# Recognizing the helical face of a mycobacterial ESAT-6-like protein

A long surface made of helices poses a problem of fit. Nonpolar side chains must be covered closely enough to exclude water, without crowding them or stranding the charged groups nearby. Here the surface belonged to an ESAT-6-like protein from an unclassified Mycobacterium, and its partner was a 65-residue minibinder with two helices.

Target sequence: MSRPLFVDPGAALHAGAVAREQSEAVTAYLRSVDQDVEDLVATWKGDAAMAYSDAWRELLPLLQSMAAELDRLGEHVSRSTAAFVESDLVE

Starting binder sequence: DDDDDDEKKKVKKMIKALEEKEKELKKLKKILKDEDSEEARKAIRNIEPMIRFIRALIRILRAIL

Modelled complex:
Amino acid sequence: MSRPLFVDPGAALHAGAVAREQSEAVTAYLRSVDQDVEDLVATWKGDAAMAYSDAWRELLPLLQSMAAELDRLGEHVSRSTAAFVESDLVE
Amino acid sequence: DDDDDDEKKKVKKMIKALEEKEKELKKLKKILKDEDSEEARKAIRNIEPMIRFIRALIRILRAIL
């Protein structure tokens, strides 16, 4: 597969739609987890609590960055695939 | 061709970062299981879907490659 990333228009369209859906799901998930982490570490003391809080603090910006990239990738893939599929479906 | 290489390289970096975080969360889950406290159990409850979500993201990113 040395050609464009999206060799199969059907697969590319599906991957783009899934990428967009995952970006929205990531955003909602991040809010839920952020509340849970905040609630837990408010009263939880010790090395395990610190490790959990630290892991979340590292993971959160990574997931935010992924959500942004998935949103951009999903729009680009869907737009390009839709144009390509529309051209093939001309009857 | 060169535009695909740049995007592919970015996607591969994202996959690697997610795989590393998955490993870190699995290690943390083990530590929390050994803690065996109510708070650790609640944290594990959050970590398990985090791991599943990371795996789903990796699958999507590999499909784009």

All structures and binding effects were model predictions, and experiments might show something different. Each mutant was made from the best binder so far, called the working design, and compared with it.

## 1. E24K, A40W, I60Q and L65M

In the starting binder, E24 lay near the target's like-charged E58, A40 grazed target W44, I60 rested on target Q22, and L65 had no lasting contact.

Predicted binding was much weaker, and the changes were dropped. The mutant had no reliably modelled position on the target, so the loss could not be traced to any one contact.

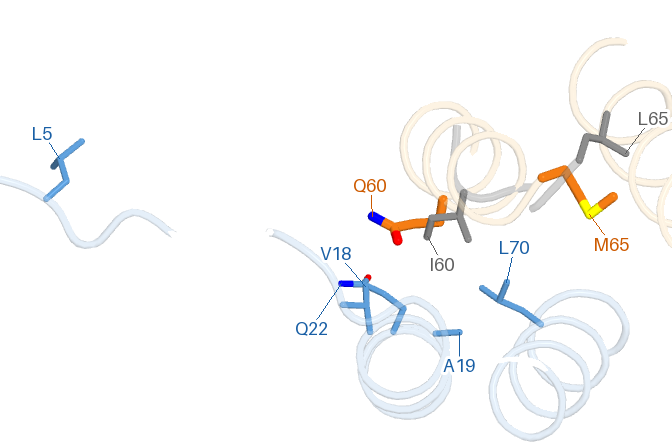
I60Q and L65M near target L5, V18, A19, Q22 and L70, with old side chains gray, new ones orange and target residues blue. In every panel, a dashed line is a polar contact in that particular model; the text follows the consensus of the predictions, so the two can differ.

## 2. K10R, E35D, N46T and I64F

Binder K10 formed a salt bridge with target E69, and E35 brushed target A48. N46 hydrogen-bonded to target Y52, while I64 lay against target L73.

The modelled interaction was essentially unchanged, and the starting binder remained the working design. Arginine kept the salt bridge but approached the target's positive R72, and aspartate made only glancing contacts. Threonine and phenylalanine kept their predecessors' partners, so the mutant largely reproduced the old interface.

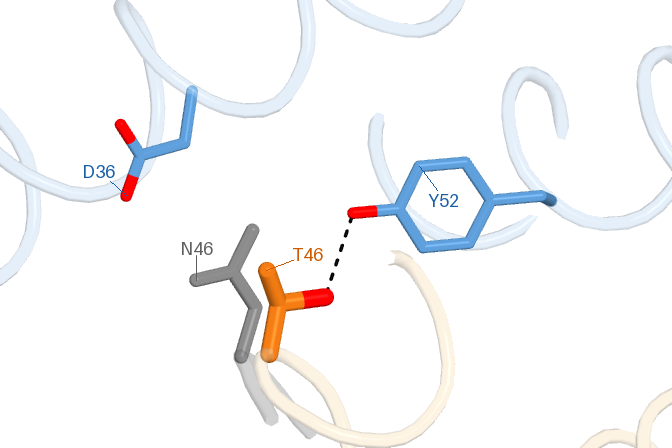
N46T beside target D36 and Y52.

## 3. N46T, L61F, A63L and I64F

The changes at 46 and 64 were tried again, replacing side chains that met target Y52 and L73. Binder L61 only grazed target L70, and A63 had no steady partner.

The modelled interaction got much stronger, and all four changes entered the working design. Binder F61 covered target M66, L70 and L73, while F64 reached target F6, A19, L73 and V77. T46 kept its bond and added target Y29 and V33 as partners; binder L63 merely brushed target L5.

The two rings probably buried this nonpolar patch together. N46T and I64F had brought no gain in mutant 2, which pointed to L61F or the combination, although no change was isolated.

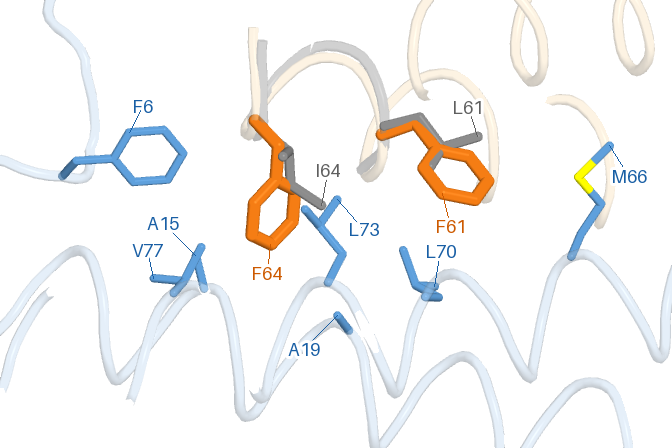
I64F and L61F among target F6, A15, A19, M66, L70, L73 and V77.

## 4. D4Y, L18P, I31T and F64L

Binder D4 had no persistent contact, L18 leaned on target M66, and I31 skimmed target A48. F64 spanned target F6, A19, L73 and V77.

Predicted binding was weaker, so the working design stood. The new leucine at 64 scarcely reached target L73, and neither Y4 nor T31 found a partner. P18 met target L62 and M66, but proline cannot donate a helix's backbone hydrogen bond. Lost coverage or a strained helix could each have contributed.

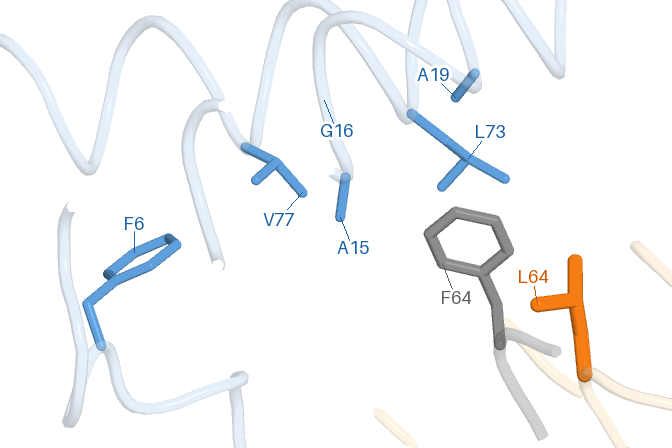
F64L near target F6, A15, A19, L73 and V77.

## 5. V11D, A43G, M50I and L57I

Binder V11 grazed target L73, A43 sat against target W44 and Y52, and L57 met target V26. M50 reached among target Y29, L30, W56, L59 and L63.

This mutant was set aside because its modelled interaction got far weaker. Of methionine's partners, I50 kept only W56. G43 largely lost the aromatic rings, I57 shifted to target M66, and D11 placed a negative charge near target E69. Poorer packing and charge repulsion were both plausible causes.

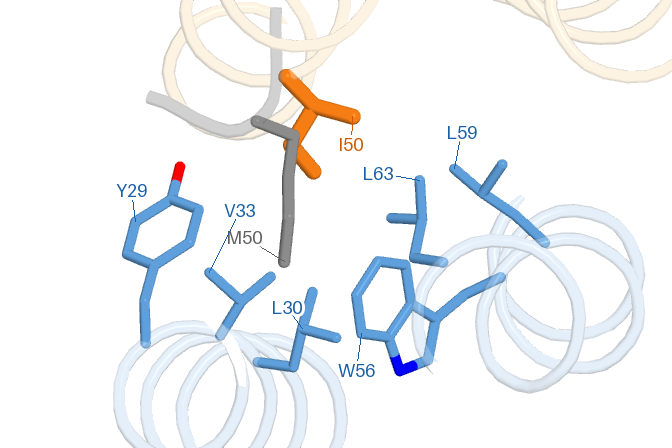
M50I with target Y29, L30, V33, W56, L59 and L63.

## 6. M14N

Binder M14, on the first helix, lay across target M66 and E69.

With this single change, predicted binding was stronger, and N14 joined the working design. Asparagine retained the contact with M66, and binder V11 now packed against target L73. A shorter, polar side chain may have suited this border between nonpolar and acidic surface, perhaps letting the helix settle closer.

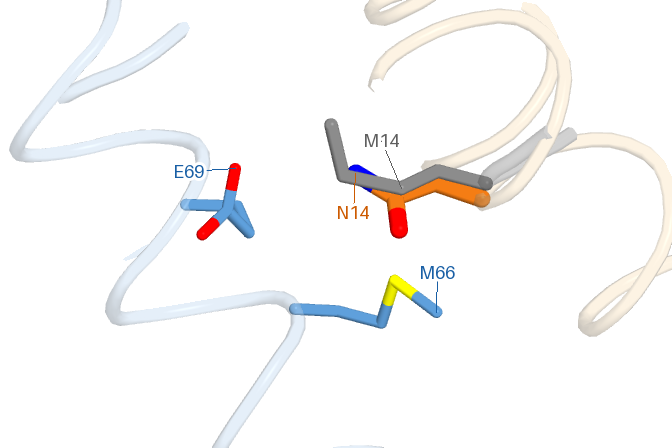
M14N beside target M66 and E69.

## 7. K8N, E39W, A40L and A43L

Binder K8 rested on target L5. The other residues clustered around target W44: E39 touched it and target L40, binder A40 grazed it, and A43 met both it and target Y52.

Predicted binding was far weaker, and nothing was kept. No dependable arrangement of the complex emerged. The larger side chains may have crowded W44, particularly at the closely packed position 43, but there were no contacts with which to check this.

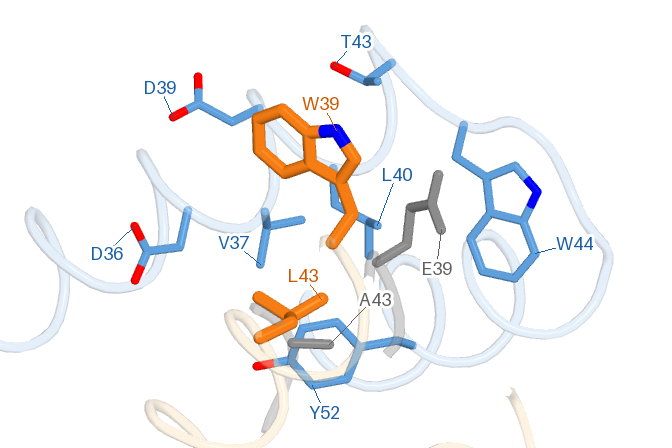
A43L and E39W near target V37, L40, T43, W44 and Y52.

## 8. M50F and L65H

Binder M50 was nestled against target Y29, W56 and L59, whereas the terminal L65 had no steady contact.

The modelled interaction got much weaker, and the pair was discarded. H65 also lacked a partner. F50 kept methionine's neighbours and added target L30 and L63, yet binder P49 lost target Y29 and F64 lost target F6. A rigid ring may have displaced the helix where flexible methionine could adapt. Touching more residues did not ensure a better fit.

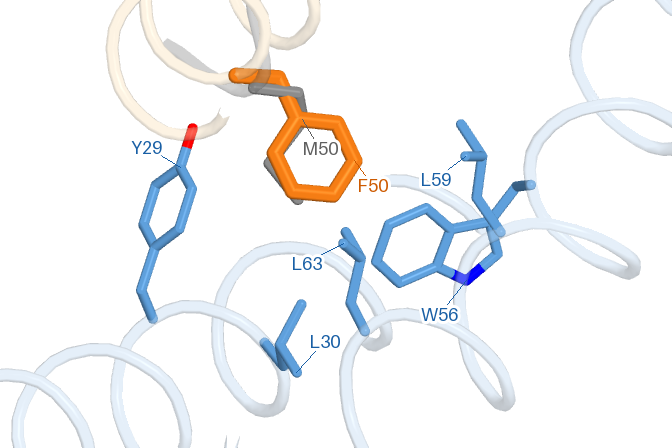
M50F among target Y29, L30, W56, L59 and L63.

## 9. A56E and F64Y

Binder A56 barely reached target Q22. F64 was surrounded by target L5, F6, A15, A19, L73 and V77.

Predicted binding was weaker, leaving the working design as it was. E56 made no lasting contact. Y64 hydrogen-bonded to the backbone of target A15 but packed only against A15 and L73, and binder T46 and P49 lost target Y29. Accommodating the hydroxyl probably cost more nonpolar packing than its bond repaid.

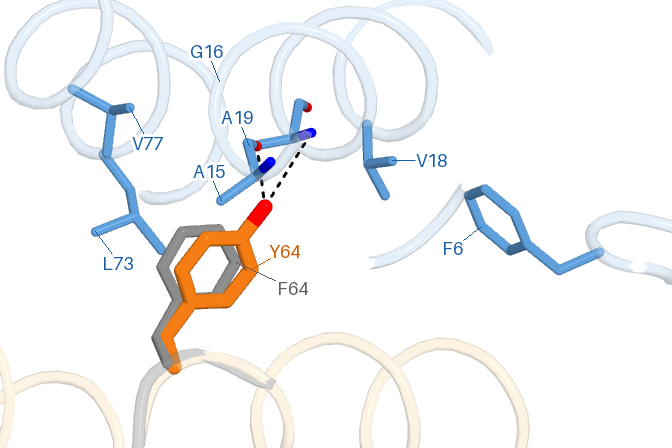
F64Y near target F6, A15, A19, L73 and V77.

## 10. K42L and F61W

Binder K42 lay on target L40, and F61 covered target M66, E69, L70 and L73.

The modelled interaction got weaker, and neither change was retained. L42 preserved the contact with L40. W61 lost target M66, however, and binder V11 came away from target L73. The larger indole seemed the likelier cause, as it may have been too bulky to sit where the phenyl ring had.

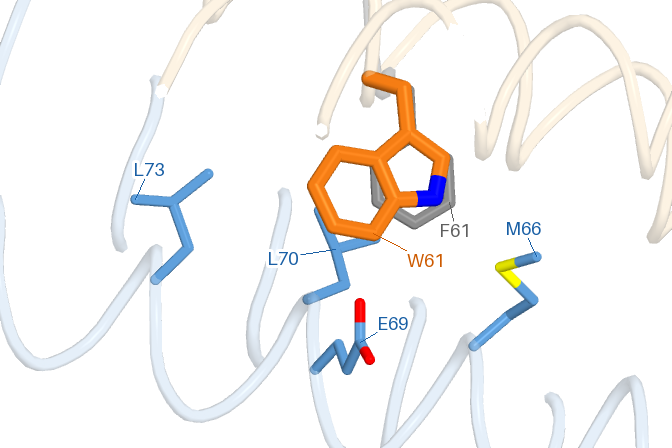
F61W against target M66, E69, L70 and L73.

## 11. F53L and L63E

Binder F53 rested on target A25, V26 and Y29, while binder L63 touched target A15.

Predicted binding held about level, and the working design was kept. L53 still met V26 and Y29, and E63 only brushed A15. Binder M50 gained target V33 as T46 and P49 lost some contacts. Apparently position 53 did not require a ring, and position 63 was peripheral enough to accept a charge.

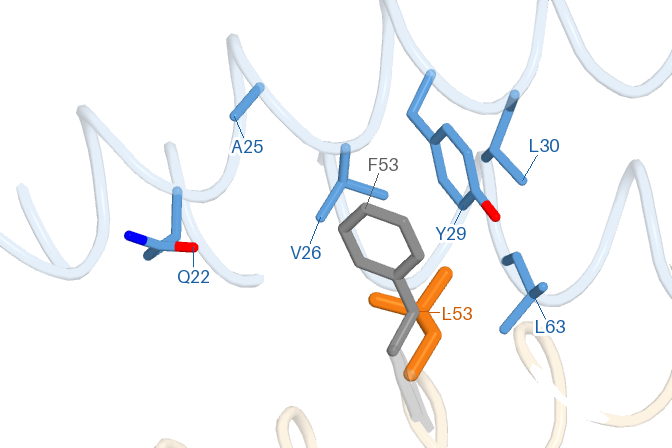
F53L beside target A25, V26 and Y29.

## 12. K21A and P49G

Binder K21 formed a salt bridge with target E58 and lay along target L59 and L62. P49, within the second helix, pressed on target Y29.

The modelled interaction got stronger, and both changes were carried forward. A21 barely reached the leucines, and the salt bridge was gone. The backbones of binder G49 and M50 hydrogen-bonded to target Y29, replacing a bond from T46. Binder L32 gained target A48, T46 packed on target Y52, and E24 no longer lay close to target E58.

Removing proline or trimming lysine may have let the helices seat better, but their effects were not separated.

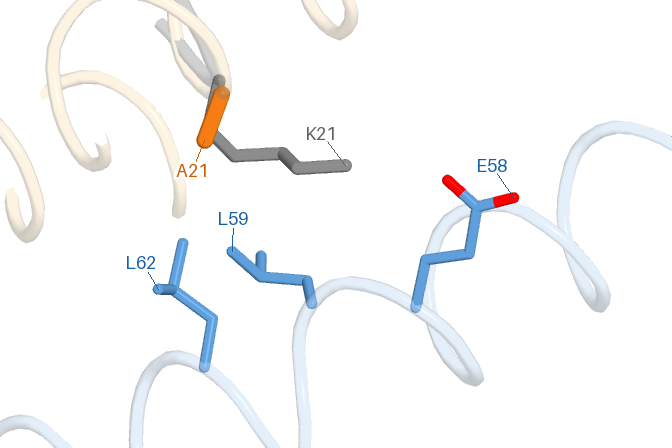
K21A near target E58, L59 and L62.

## 13. E39Q and A56L

Binder E39 lay against target L40 and W44, and A56 had no regular partner.

There was no appreciable change in predicted binding, and the mutant was not adopted. Q39 kept both contacts, L56 just grazed target Q22, and binder L57 lost that same residue. The added leucine probably buried too little surface to matter.

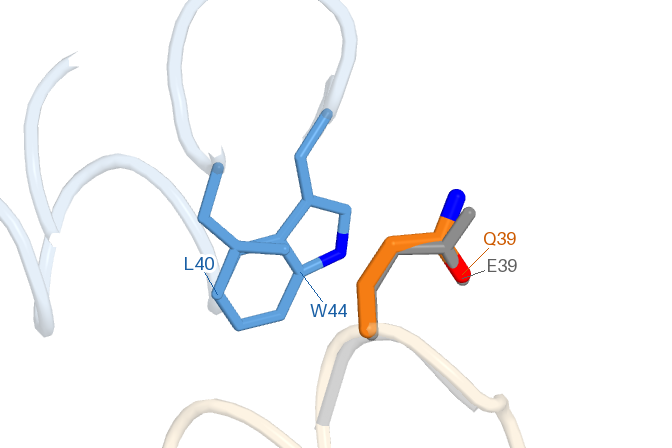
E39Q beside target L40 and W44.

## 14. K10R

In the working design, binder K10 now lay against target R72, placing like charges together.

The modelled interaction stayed about the same, so lysine remained. Arginine packed against target E69 and formed a salt bridge with it, but was still next to R72. Attraction and repulsion may have roughly cancelled, in keeping with mutant 2.

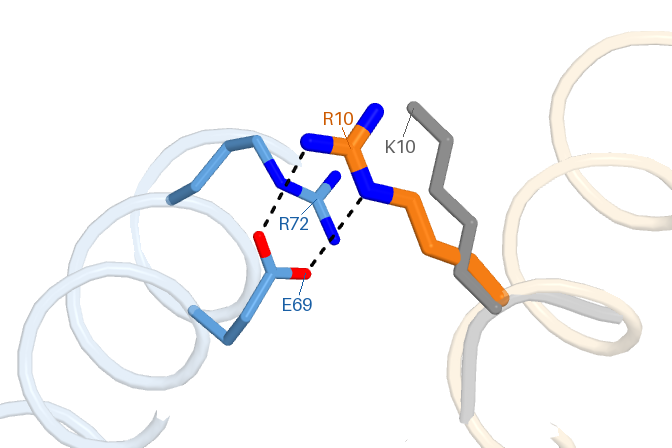
K10R with target E69 and R72.

## 15. E39Q

This change, now made alone, removed the charge from a binder side chain touching target L40 and W44.

Predicted binding was effectively unaltered, and glutamate was retained. Glutamine met the same residues, suggesting that the contact depended on the carbon chain common to both amino acids and little on the charge.

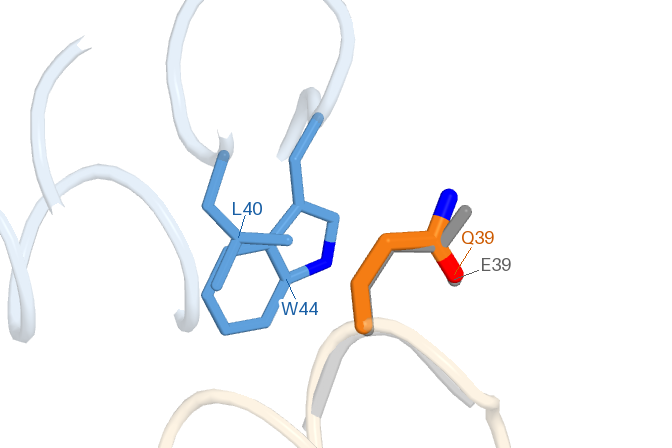
E39Q next to target L40 and W44.

## 16. A17M, L57A, F61K and L63Y

Binder A17 skimmed target L62 and M66, and binder L63 skimmed target F6 and V18. L57 packed on target Q22 and V26, and F61 on target M66, E69, L70 and L73.

The modelled interaction got far weaker, and the changes were abandoned. K61 held only L70, while A57 exchanged its partners for target M66. New contacts from M17 to target L62 and Y63 to target A15 did not compensate. Shrinking one nonpolar side chain and charging another probably left the target's hydrophobic face poorly covered.

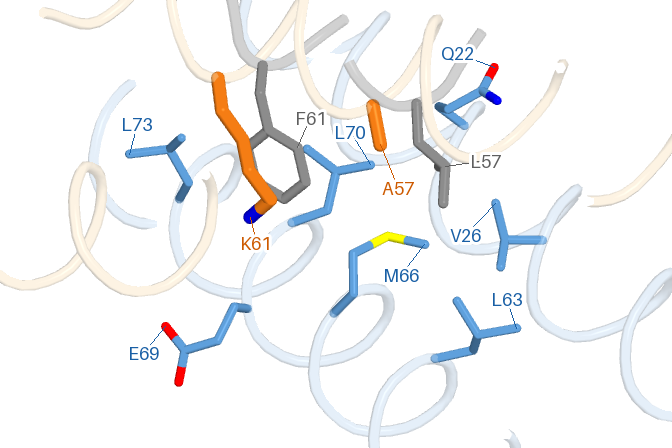
F61K and L57A near target Q22, V26, M66, E69, L70 and L73.

## 17. I31R and F53V

Binder I31 had no stable contact, while F53 covered target V26 and Y29.

Predicted binding was much as before, and the working design stayed. R31 brushed target D47, A48 and A51, and V53 kept only Y29. Binder L25, L57 and I60 picked up target L59, L70 and A19, respectively, which may have offset contacts lost here and elsewhere. Position 53 again tolerated a smaller nonpolar residue.

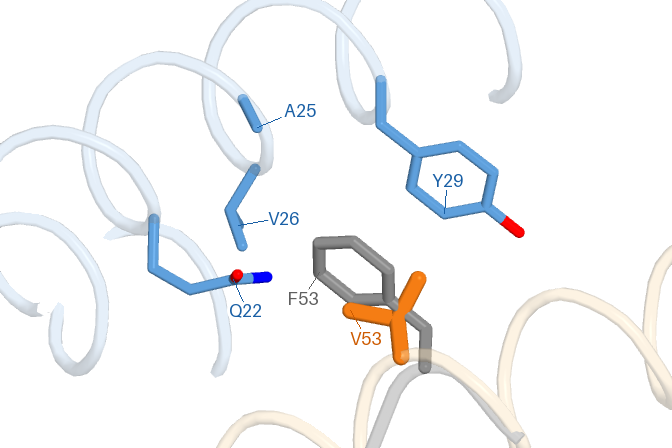
F53V near target Q22, A25, V26 and Y29.

## 18. N14I, A21E, E39Y and F61E

Binder N14 touched target M66 and, in this working design, hydrogen-bonded to target E69. A21 grazed target L59 and L62, E39 met target L40 and W44, and F61 spanned target M66, E69, L70 and L73.

Predicted binding was much weaker, and none of the changes was kept. I14 lost the hydrogen bond, E21 approached the like-charged target E58, and E61 put a carboxylate against target M66 and L70. Y39 gained a hydrogen bond to target T43. Charge repulsion and the cost of burying an acid probably outweighed that gain.

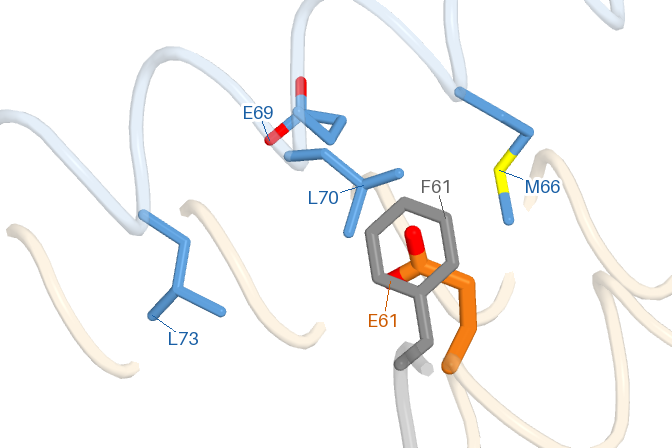
F61E among target M66, E69, L70 and L73.

## 19. D4E and I60V

Binder D4 packed on target P4 and L5 and hydrogen-bonded to the L5 backbone and target H76. I60 rested on target V18 and Q22.

The modelled interaction showed no clear change, and the working design was retained. E4 traded aspartate's contacts for a salt bridge with target R3. V60 kept its predecessor's partners and added target A19. Both conservative changes seemed to offer comparable ways of meeting the surface.

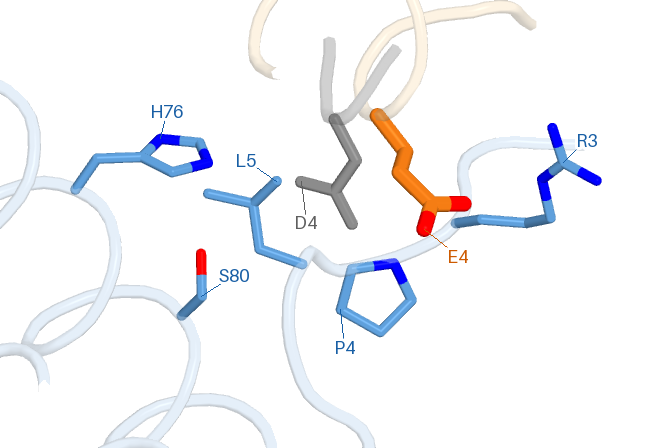
D4E near target R3, P4, L5 and H76.

## What the target wanted from a binder

The best design was mutant 12, which carried M14N, K21A, N46T, P49G, L61F, A63L and I64F. Its interface was modelled with confidence, and its predicted binding was much stronger than that of the starting binder.

Final binder sequence: DDDDDDEKKKVKKNIKALEEAEKELKKLKKILKDEDSEEARKAIRTIEGMIRFIRALIRIFRLFL

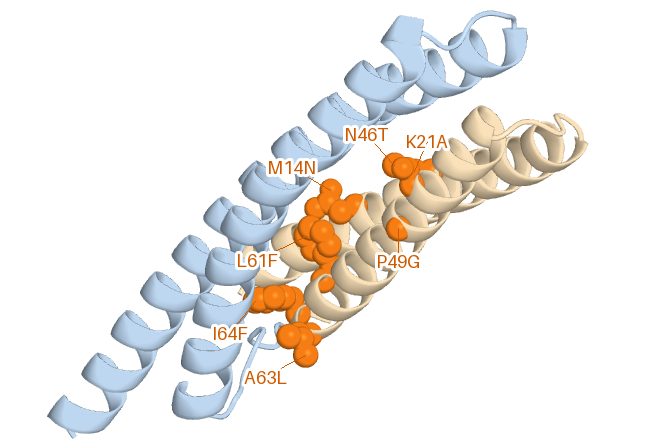
The whole final complex, with the target pale blue, the binder pale orange and side chains that differ from the start as orange spheres.

The predictions favored a continuous nonpolar stripe along the binder's second helix. Phenylalanine suited position 61, over target M66, L70 and L73, and position 64, among target F6, A15, A19, L73 and V77. Flexible methionine suited position 50, against target W56 and L59, with leucine at 57 over target V26 and a small alanine at 43 beside target W44 and Y52. Binder L28, L32 and I47 also covered that aromatic end but were never varied.

Along the interface's margin, the predictions favored polar asparagine at binder position 14, near target E69, and alanine at 21 together with glycine at 49, where the backbone bonded to target Y29. There was latitude for lysine or arginine at 10, glutamate or glutamine at 39, and smaller nonpolar residues at 53 and 60.

The features to avoid were mostly inferred from combined changes. They included charge or extra bulk at 61, a hydroxyl or smaller side chain at 64, branching or a ring at 50, proline at 18, and acids facing target E58 or E69. Overall, the predictions favored close nonpolar fit over an added salt bridge or hydrogen bond.